# Editing an antibody against an ANTAR domain-containing protein

The antibody Fv described here covered a largely helical surface of an ANTAR domain-containing protein from Gammaproteobacteria, together with neighboring loops and a short stretch of strand. That surface mixed leucines and threonines with several arginines.

Target sequence: MEYNAKVNELLRTLRTLRVLVLHPHDREGEILIEQLNRIGCQVETSWPLPATLPPTSDIVFVTVKENALDELRDVCNDDRPLMPTLIAMIDYESPLVLQAVIDINADAVMTRPIRSIGVLTNLVAARQVWLREKYHREKVYKLQRKVKGIQKISQAKTILMTAKQITEDEAYKLIRERAMSKRVTTEEMAVSIINANELLQSI

Starting design: VH: EVKLVESGGGLVKPGGSLKLSCAASGFSIKNYWMSWVRQTADKRLEWVASINGEDITDYSGSVKGRFTISRDIARNILYLQMSSLRSEDTAMYYCARGLKFFTSLEHWGQGTLVTVSS VL: DVVVTQTPLSLPVSLGDQASISCRSSEVAPPLTGYNNIEWYLQKPGQSPKLLIYKIPFRAPGVPDRFSGSGSGTDFTLKISRVEAEDLGVYYCFDLRAGSSKFGGGTKLEIK

A model of the two together, with the target as the first chain:
């Protein structure tokens, strides 16, 4: 059946993901670990909360305790380029707990006691949320670099237009031809022109 | 001390069967992803099969349906049952253990040679 | 099927040189993974392969920091900043995927 083949392919992709479980060492924690192993994930456990999240983890299930919210924020709010998918596990929906879940940017929330039927669903949903955010961050970064490059080329054109008394089209063509000749990008050539102009003005 | 010792290799005719064993010591295979990887005479490496602590298995397309990975936790032994053997299955077969909680192959045995020839 | 291509096939070096080995996967990452999981292994003469780099850029325990892995998408690189005699052997990249994990063809690092 097409549906069964599609689900099996999804489950296969999860087998390469590294999952960290931050949960007290008890029977409920064992149920979660057993279910993740049945899915086929590579599972590591740690408790109490570590000082920092291991950079090798793809997905982190983290237990939120009201008496350790500052520790939770310290662990989960690391200044790194790529955070793992975070799934918060909560006992109660208190305002302090909900604020902490927001503060760590959890990709999903599960209530305790953890039921085996909900583990796969929350894992897939949380990972999809995380992937969308990663895609958008990368797209914004690429667009910001492109805008900076356009600004550099525009600045270099203005320099050449003034220095050589040529049109904008002629200046752009000159930048392109020099870039091709030197086997660099148009942006790199523009930066060189800007730097050279800056040096001449400092003299 | 982690140690992996493969055995059961030998000469077998095409279409034959062979069962490889990997005796593990210094750790319990229950807690790790365990794998078979083979190396042909031209030094190319090929991942063959893997199994985890919940008996979740994965096979390369070249061996799926012909090979079965299994284990005996009580004896701490990993197995590879090979059937319908072909000349291209001729290789040195390595047993490997993943990094703790990872499939990345940290510890390798010394290998056992399987030759499929008339 | 995933095809994993390594270049060069042979890399002669002098001791102390920088070395660079390329690995290309023919397919992009599966939807839920978010990356191609590329690993690097070294097989010294007469030995079993050993893990060098996993989940780019992480080094396996005991691997010196002169080894570095980088890349994204489908293109990956292993660099050795200063080659030592103990680094000689065959380097393999490994594209880790459920059901279709593949090794590259290998790159032999050898003395000129």
């Amino acid at each position: 059946m097409e549906y069964n083949a599609k689900v099996n392919e999804l489950l296969r992709t999860l087998r390469t993901l590294r999952v960290l479980v931050l949960h007290p060492h008890d029977r409920e924690g064992e149920i979660l670990i057993e279910q993740l192993n049945r899915i086929g994930c590579q599972v590591e456990t740690s408790w109490p909360l570590p000082a920092t999240l291991p950079p090798t983890s793809d997905i982190v299930f983290v237990t939120v305790k009201e008496n350790a919210l500052d520790e939770l924020r310290d662990v989960c709010n690391d200044d790194r380029p790529l955070m793992p998918t975070l799934i918060a596990m909560i006992d109660y929906e208190s305002p302090l707990v909900l604020q902490a879940v927001i503060d760590i940017n959890a990709d999903a929330v599960m209530t305790r006691p953890i039921r085996s039927i909900g583990v796969l669903t929350n894992l897939v949903a949380a990972r999809q949320v995380w992937l969308r955010e990663k895609y958008h961050r990368e797209k914004v970064y690429k667009l910001q670099r492109k805008v900076k490059g356009i600004q550099k080329i525009s600045q270099a054109k203005t320099i050449l237009m003034t220095a050589k008394q040529i049109t904008e089209d002629e200046a752009y063509k000159l930048i392109r031809e020099r870039a091709m000749s030197k086997r660099v990008t148009t942006e790199e050539m523009a930066v060189s022109i800007i730097n050279a102009n800056e040096l001449l003005q400092s003299i | 001390e982690v140690k992996l010792v493969e055995s059961g290799g030998g000469l077998v005719k095409p279409g034959g069967s062979l069962k490889l064993s990997c005796a593990a010591s210094g750790f319990s295979i229950k807690n790790y992803w365990m794998s078979w990887v083979r190396q042909t005479a031209d030094k190319r490496l090929e991942w063959v099969a893997s199994i985890n602590g919940e008996d979740i298995t994965d096979y390369s397309g070249s061996v799926k349906g012909r090979f079965t990975i299994s284990r005996d936790i009580a004896r701490n032994i990993l197995y590879l049952q090979m059937s319908s053997l072909r000349s291209e299955d001729t290789a040195m077969y390595y047993c490997a253990r993943g990094l703790k909680f990872f499939t990345s192959l940290e510890h390798w045995g010394q290998g056992t040679l399987v030759t499929v020839s008339s | 099927d995933v095809v994993v291509t390594q270049t060069p096939l042979s890399l002669p070096v002098s001791l102390g040189d920088q070395a660079s080995i390329s690995c290309r996967s023919s397919e992009v990452a599966p939807p839920l993974t978010g990356y191609n999981n590329i690993e690097w292994y070294l097989q010294k003469p007469g030995q079993s392969p050993k893990l060098l780099i996993y989940k780019i850029p992480f080094r396996a325990p005991g691997v010196p920091d002169r080894f570095s892995g980088s890349g994204s998408g489908t293109d990956f690189t292993l660099k050795i900043s200063r080659v030592e005699a103990e680094d000689l052997g065959v380097y393999y990249c490994f594209d880790l995927r459920a059901g279709s994990s593949k090794f590259g063809g290998g790159t032999k690092l050898e003395i000129k």

Residues are numbered sequentially along each chain, not by an antibody convention, and binder residues are always marked heavy or light. All structures and binding changes came from a model's prediction of each interface, and none was measured. Each mutant was built on the working design, the best one up to that point, and compared with it.

## 1. Light Pro30

Changing light proline 30 to leucine greatly decreased the predicted affinity. This CDR-L1 proline had rested against target Thr13, and the mutant could not be placed on the target with confidence. Proline restricts the backbone, so it may have held the loop in a shape that leucine could not maintain.

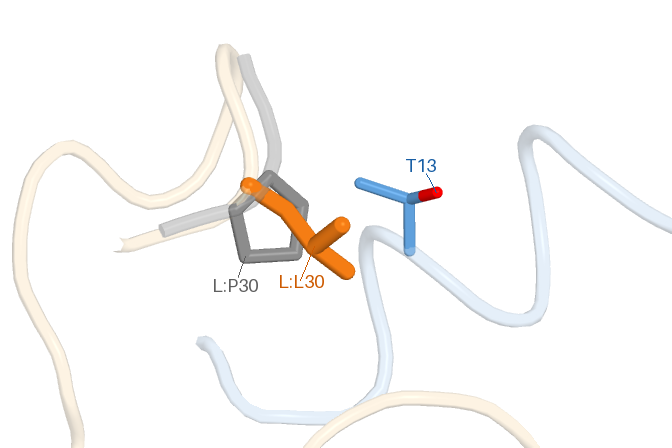
Light proline 30 to leucine beside target Thr13, with the old side chain gray, the new one orange and target residues blue. Throughout, dashed lines are the polar contacts of just the one model drawn; the text counts only contacts that most of the models share.

## 2. Heavy Phe102 and light Phe58

Substituting heavy phenylalanine 102 to tyrosine and light phenylalanine 58 to glycine sharply reduced the modelled affinity. Heavy Phe102, in CDR-H3, had lain against target Arg18 and Thr56, while light Phe58, in CDR-L2, covered target Pro55 and Thr56. One edit added a hydroxyl and the other removed a whole ring. No reliable complex emerged, and their effects could not be separated.

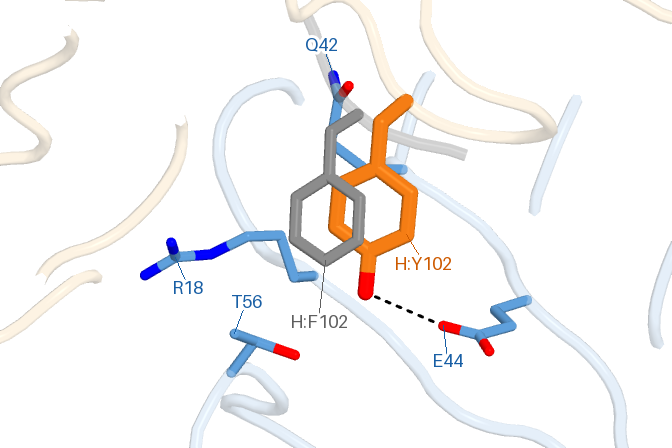
Heavy phenylalanine 102 to tyrosine, with target Arg18, Gln42, Glu44 and Thr56.

## 3. Light Leu32 and Gly34

The binder bearing light leucine 32 to valine and light glycine 34 to asparagine was predicted to engage the target far less tightly. Light Leu32 had nestled among target Leu10, Leu14, Arg127 and Gln128. Its backbone hydrogen-bonded to target Arg127, as that of light Gly34 did to target Lys134. The mutant's placement was uncertain. Valine may have been too short, asparagine may have strained the loop, or both.

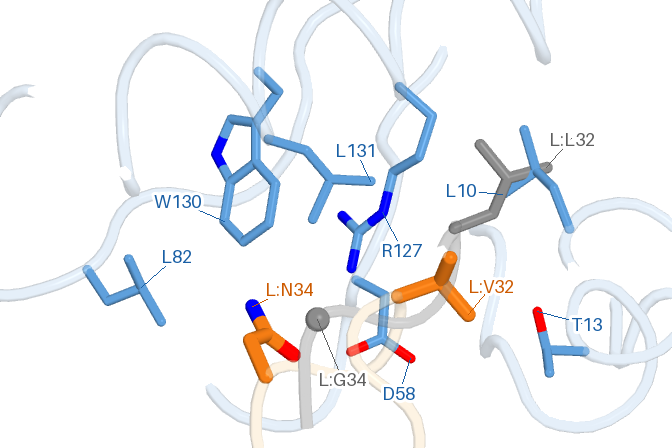
Light leucine 32 to valine and glycine 34 to asparagine, with target residues including Leu10, Arg127 and Leu131.

## 4. Light Phe58

For predicted binding, light phenylalanine 58 to valine was strongly detrimental. With the ring over target Pro55 and Thr56 gone, the model again found no dependable arrangement. Because this edit stood alone, it suggested that the position needed a broad side chain, and that a small hydrophobic one was not enough.

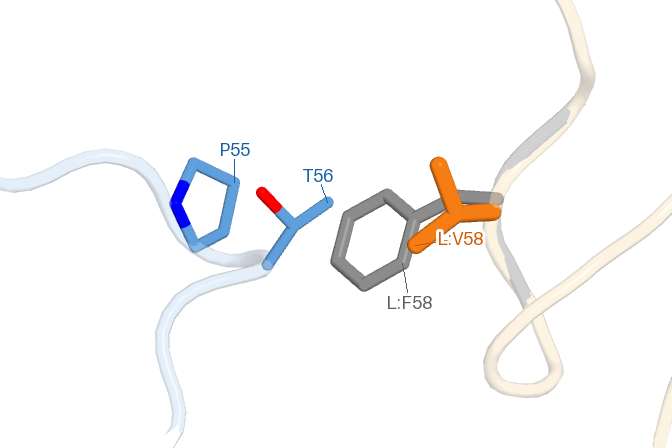
Light phenylalanine 58 to valine, laid onto the earlier design's pose, with target Pro55 and Thr56.

## 5. Heavy Ser104 and light Asn37

Following heavy serine 104 to aspartate and light asparagine 37 to leucine, computed binding fell steeply. Heavy Ser104 had hydrogen-bonded to target Arg18, and light Asn37 had only grazed target Thr16 and Arg18. Aspartate can pair with arginine, but the mutant gave no trustworthy structure in which to look for that pairing. Either edit could have been responsible.

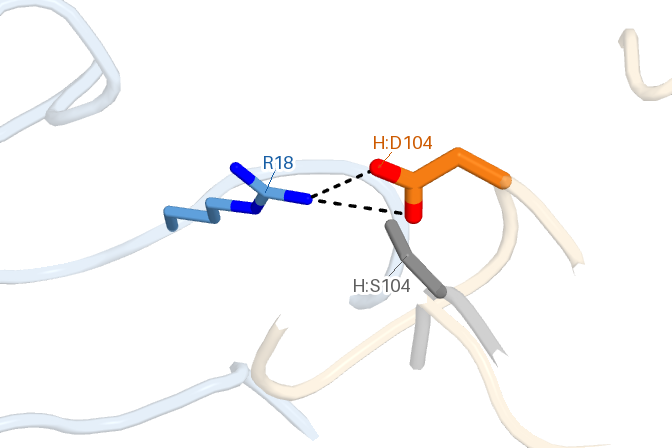
Heavy serine 104 to aspartate, beside target Arg18.

## 6. Heavy Ile56 and light Ile56

The mutant with heavy isoleucine 56 to phenylalanine and light isoleucine 56 to glutamate was expected to be better able to bind. In CDR-H2, heavy Ile56 had leaned on target Arg38, whereas the new ring spread over target Arg15, Ile39 and Gly40. Nearby, heavy Trp33 gained packing on target Arg15, heavy Asn52 hydrogen-bonded to the backbone of target Gly40, and the backbone of heavy Gly53 bonded to target Gln42.

Some contacts lapsed, including heavy Ser104 with target Arg18 and light Pro30 with target Thr13. Light position 56 made no lasting contact before or after. The ring was therefore a plausible explanation, though it was never tested alone. Both edits entered the working design.

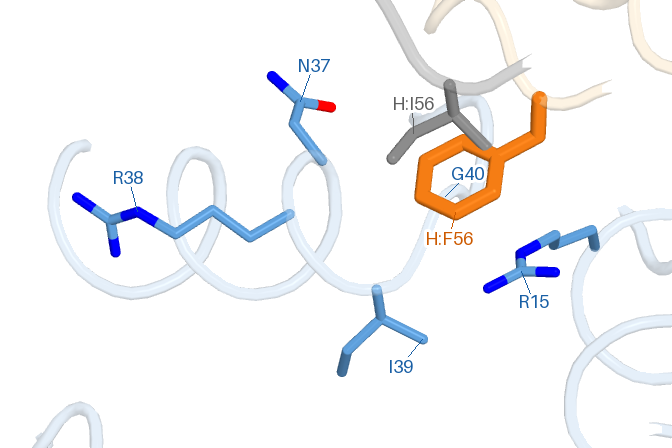
Heavy isoleucine 56 to phenylalanine, with target Arg15, Asn37, Arg38, Ile39 and Gly40.

## 7. Heavy Lys100

Changing heavy lysine 100 to asparagine greatly decreased the predicted affinity. The lysine had made no consistent target contact, yet the mutant could not be docked convincingly. The contacts did not explain this, although the lysine may have supported the shape of CDR-H3.

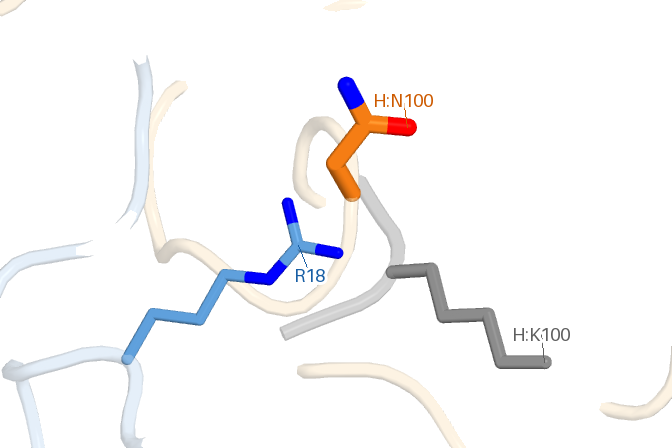
Heavy lysine 100 to asparagine, with target Arg18.

## 8. Heavy Thr103

The heavy threonine 103 to leucine substitution enhanced the modelled affinity. Both side chains only brushed target Thr16, but heavy Phe101 gained packing against target Gln42. The benefit may thus have been indirect, with the larger, nonpolar leucine adjusting how CDR-H3 sat. The edit was carried forward.

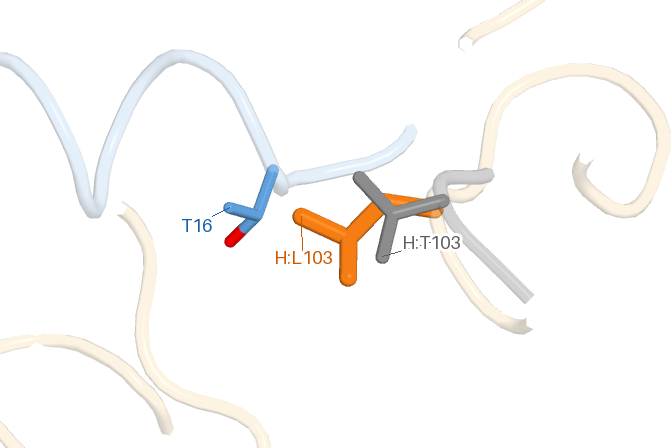
Heavy threonine 103 to leucine, beside target Thr16.

## 9. Heavy Tyr32 and Phe56

The binder bearing heavy tyrosine 32 to histidine and heavy phenylalanine 56 to arginine was predicted to engage the target less tightly. Heavy position 32 lost a faint contact with target Gln42. The new arginine still packed on target Arg15 and hydrogen-bonded to the backbone of target Arg38, but it gave up target Ile39 and Gly40 and brought two positive charges together.

Heavy Glu54 gained a salt bridge to target Arg38, while the contacts that heavy Trp33, Asn52 and Gly53 had gained in mutant 6 disappeared. Repulsion and lost packing may have outweighed the new bonds, though the histidine could have contributed. Neither edit was kept.

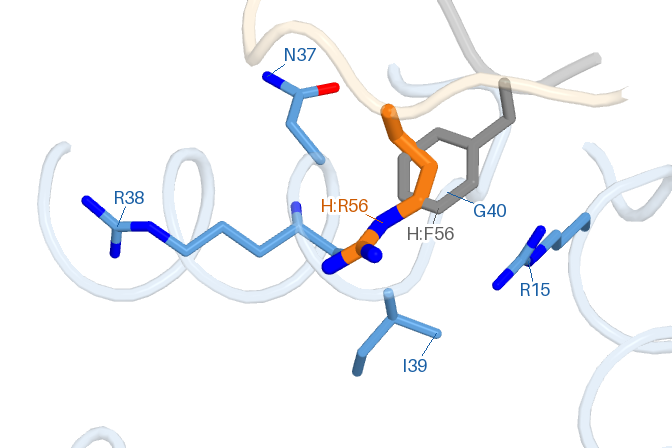
Heavy phenylalanine 56 to arginine, with target Arg15, Asn37, Arg38, Ile39 and Gly40.

## 10. Light Pro30

As far as modelled binding went, light proline 30 to lysine was highly detrimental. The proline had by then only skimmed target Glu9 and Thr13, and the lysine packed on that threonine without forming a salt bridge to the glutamate. Across the interface, heavy Asn52, Gly53 and Glu54 lost their contacts with target Gly40 and Gln42, and CDR-H2 instead met target Asn37 and Arg38. With leucine also disfavored here, proline's value probably lay in shaping the loop.

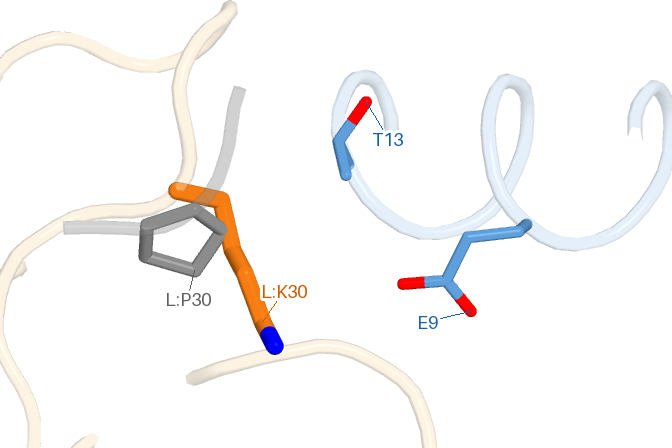
Light proline 30 to lysine, with target Glu9 and Thr13.

## 11. Heavy Glu54 and light Pro31

Following heavy glutamate 54 to asparagine and light proline 31 to threonine, predicted binding was enhanced. The asparagine kept the glutamate's packing on target Asn37 and Gly40 and added a hydrogen bond to the backbone of target Cys41. Unlike a carboxylate, its amide can donate such bonds as well as accept them. Light position 31 stayed at the margin, near target Thr13.

Elsewhere, light Pro57 and Phe58 reached target Pro81, the latter also met target Leu82, and heavy Lys64 no longer sat close to the like-charged target Arg12. Neither edit could be credited alone, and both joined the working design.

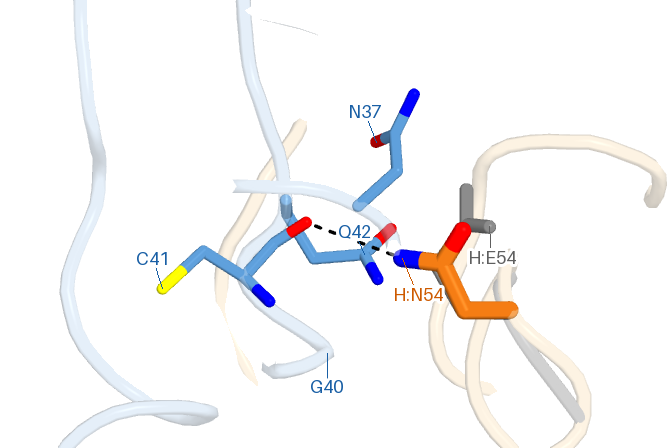
Heavy glutamate 54 to asparagine, with target Asn37, Gly40, Cys41 and Gln42.

## 12. Heavy Trp33

Heavy tryptophan 33 to leucine was expected to leave the binder much less able to bind. The CDR-H1 tryptophan had packed on target Arg15, whereas leucine made no stable contact. Heavy Leu103 gained packing on target Thr16, but light Phe58 lost target Leu82. A broad aromatic face suits arginine, and leucine probably lacked the reach and area to replace it.

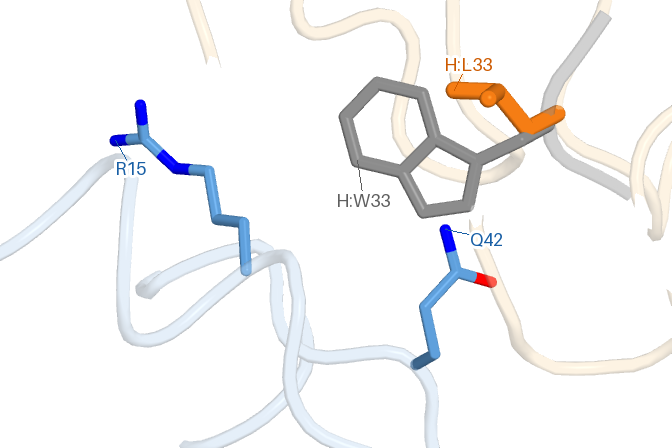
Heavy tryptophan 33 to leucine, with target Arg15 and Gln42.

## 13. Heavy Asn54 and light Tyr35

Changing heavy asparagine 54 to glycine and light tyrosine 35 to isoleucine greatly decreased the computed affinity. Heavy Asn54 had bonded to the backbone of target Cys41, while light Tyr35 had hydrogen-bonded to target Thr16 and packed on target Leu17. Neither replacement had a side chain capable of hydrogen bonding. The resulting complex was too uncertain to interpret, and either loss might have mattered.

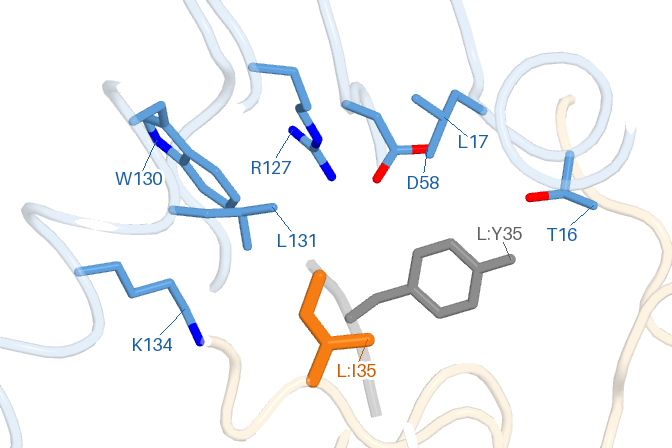
Light tyrosine 35 to isoleucine, laid onto the earlier design's pose, with target residues including Thr16, Leu17 and Asp58.

## 14. Heavy Asn31 and Phe101

Substituting heavy asparagine 31 to serine and heavy phenylalanine 101 to arginine reduced the predicted affinity. Heavy position 31 remained in slight contact with target Gln42. Heavy Phe101 had spanned target Arg18, Gln42, Val43 and Glu44, but arginine retained only the glutamine and formed no salt bridge with the glutamate. Heavy Lys64 also returned to the vicinity of target Arg12. Lost ring packing was a likely cause, though the edits were not separated. Neither was kept.

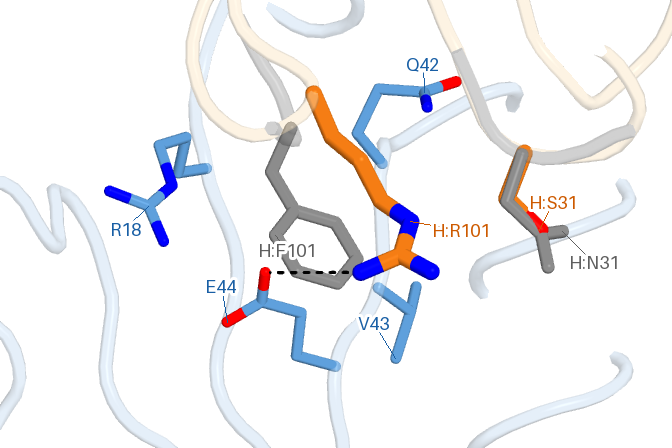
Heavy phenylalanine 101 to arginine and asparagine 31 to serine, with target Arg18, Gln42, Val43 and Glu44.

## The final design

Mutant 11 was the best overall, with a confidently modelled interface and much stronger predicted binding than the start. It carried heavy Asn54, Phe56 and Leu103, and light Thr31 and Glu56.

Final design: VH: EVKLVESGGGLVKPGGSLKLSCAASGFSIKNYWMSWVRQTADKRLEWVASINGNDFTDYSGSVKGRFTISRDIARNILYLQMSSLRSEDTAMYYCARGLKFFLSLEHWGQGTLVTVSS VL: DVVVTQTPLSLPVSLGDQASISCRSSEVAPTLTGYNNIEWYLQKPGQSPKLLIYKEPFRAPGVPDRFSGSGSGTDFTLKISRVEAEDLGVYYCFDLRAGSSKFGGGTKLEIK

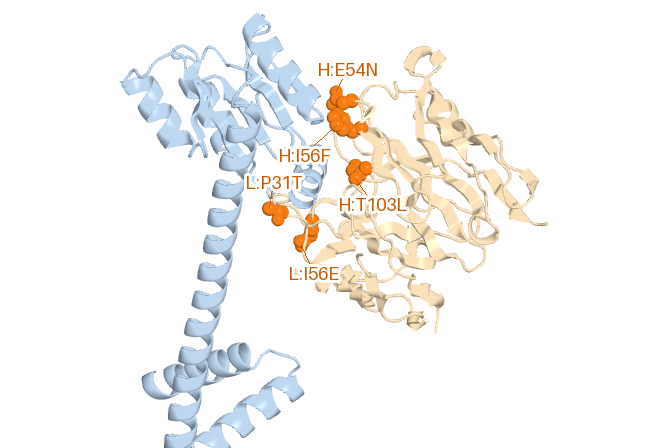
The whole final complex, with the target pale blue, the binder pale orange and side chains that differ from the start as orange spheres.

## What this target wants from a binder

The predictions favored aromatic side chains at several sites: heavy Trp33 and Phe56 on target Arg15, heavy Phe101 across target Arg18 and Gln42 to Glu44, and light Phe58 on target Pro55, Thr56, Pro81 and Leu82. Single edits supported heavy Trp33 and light Phe58, while the other two rested on paired edits.

In the favored design, light Leu32 filled the largely hydrophobic site around target Leu10, Leu14, Val124 and Leu131. Heavy Asn52 and Asn54 offered amides to the backbone of target Gly40 and Cys41, light Tyr35 hydrogen-bonded to target Thr16, and light Lys55 paired with target Asp58. Light Pro30, heavy Lys100 and heavy Leu103 were also preferred despite little direct contact, possibly for loop shape.

The predictions argued against shrinking the contact rings, replacing light Pro30 and, more tentatively, putting arginine in place of a ring beside the target's own arginines.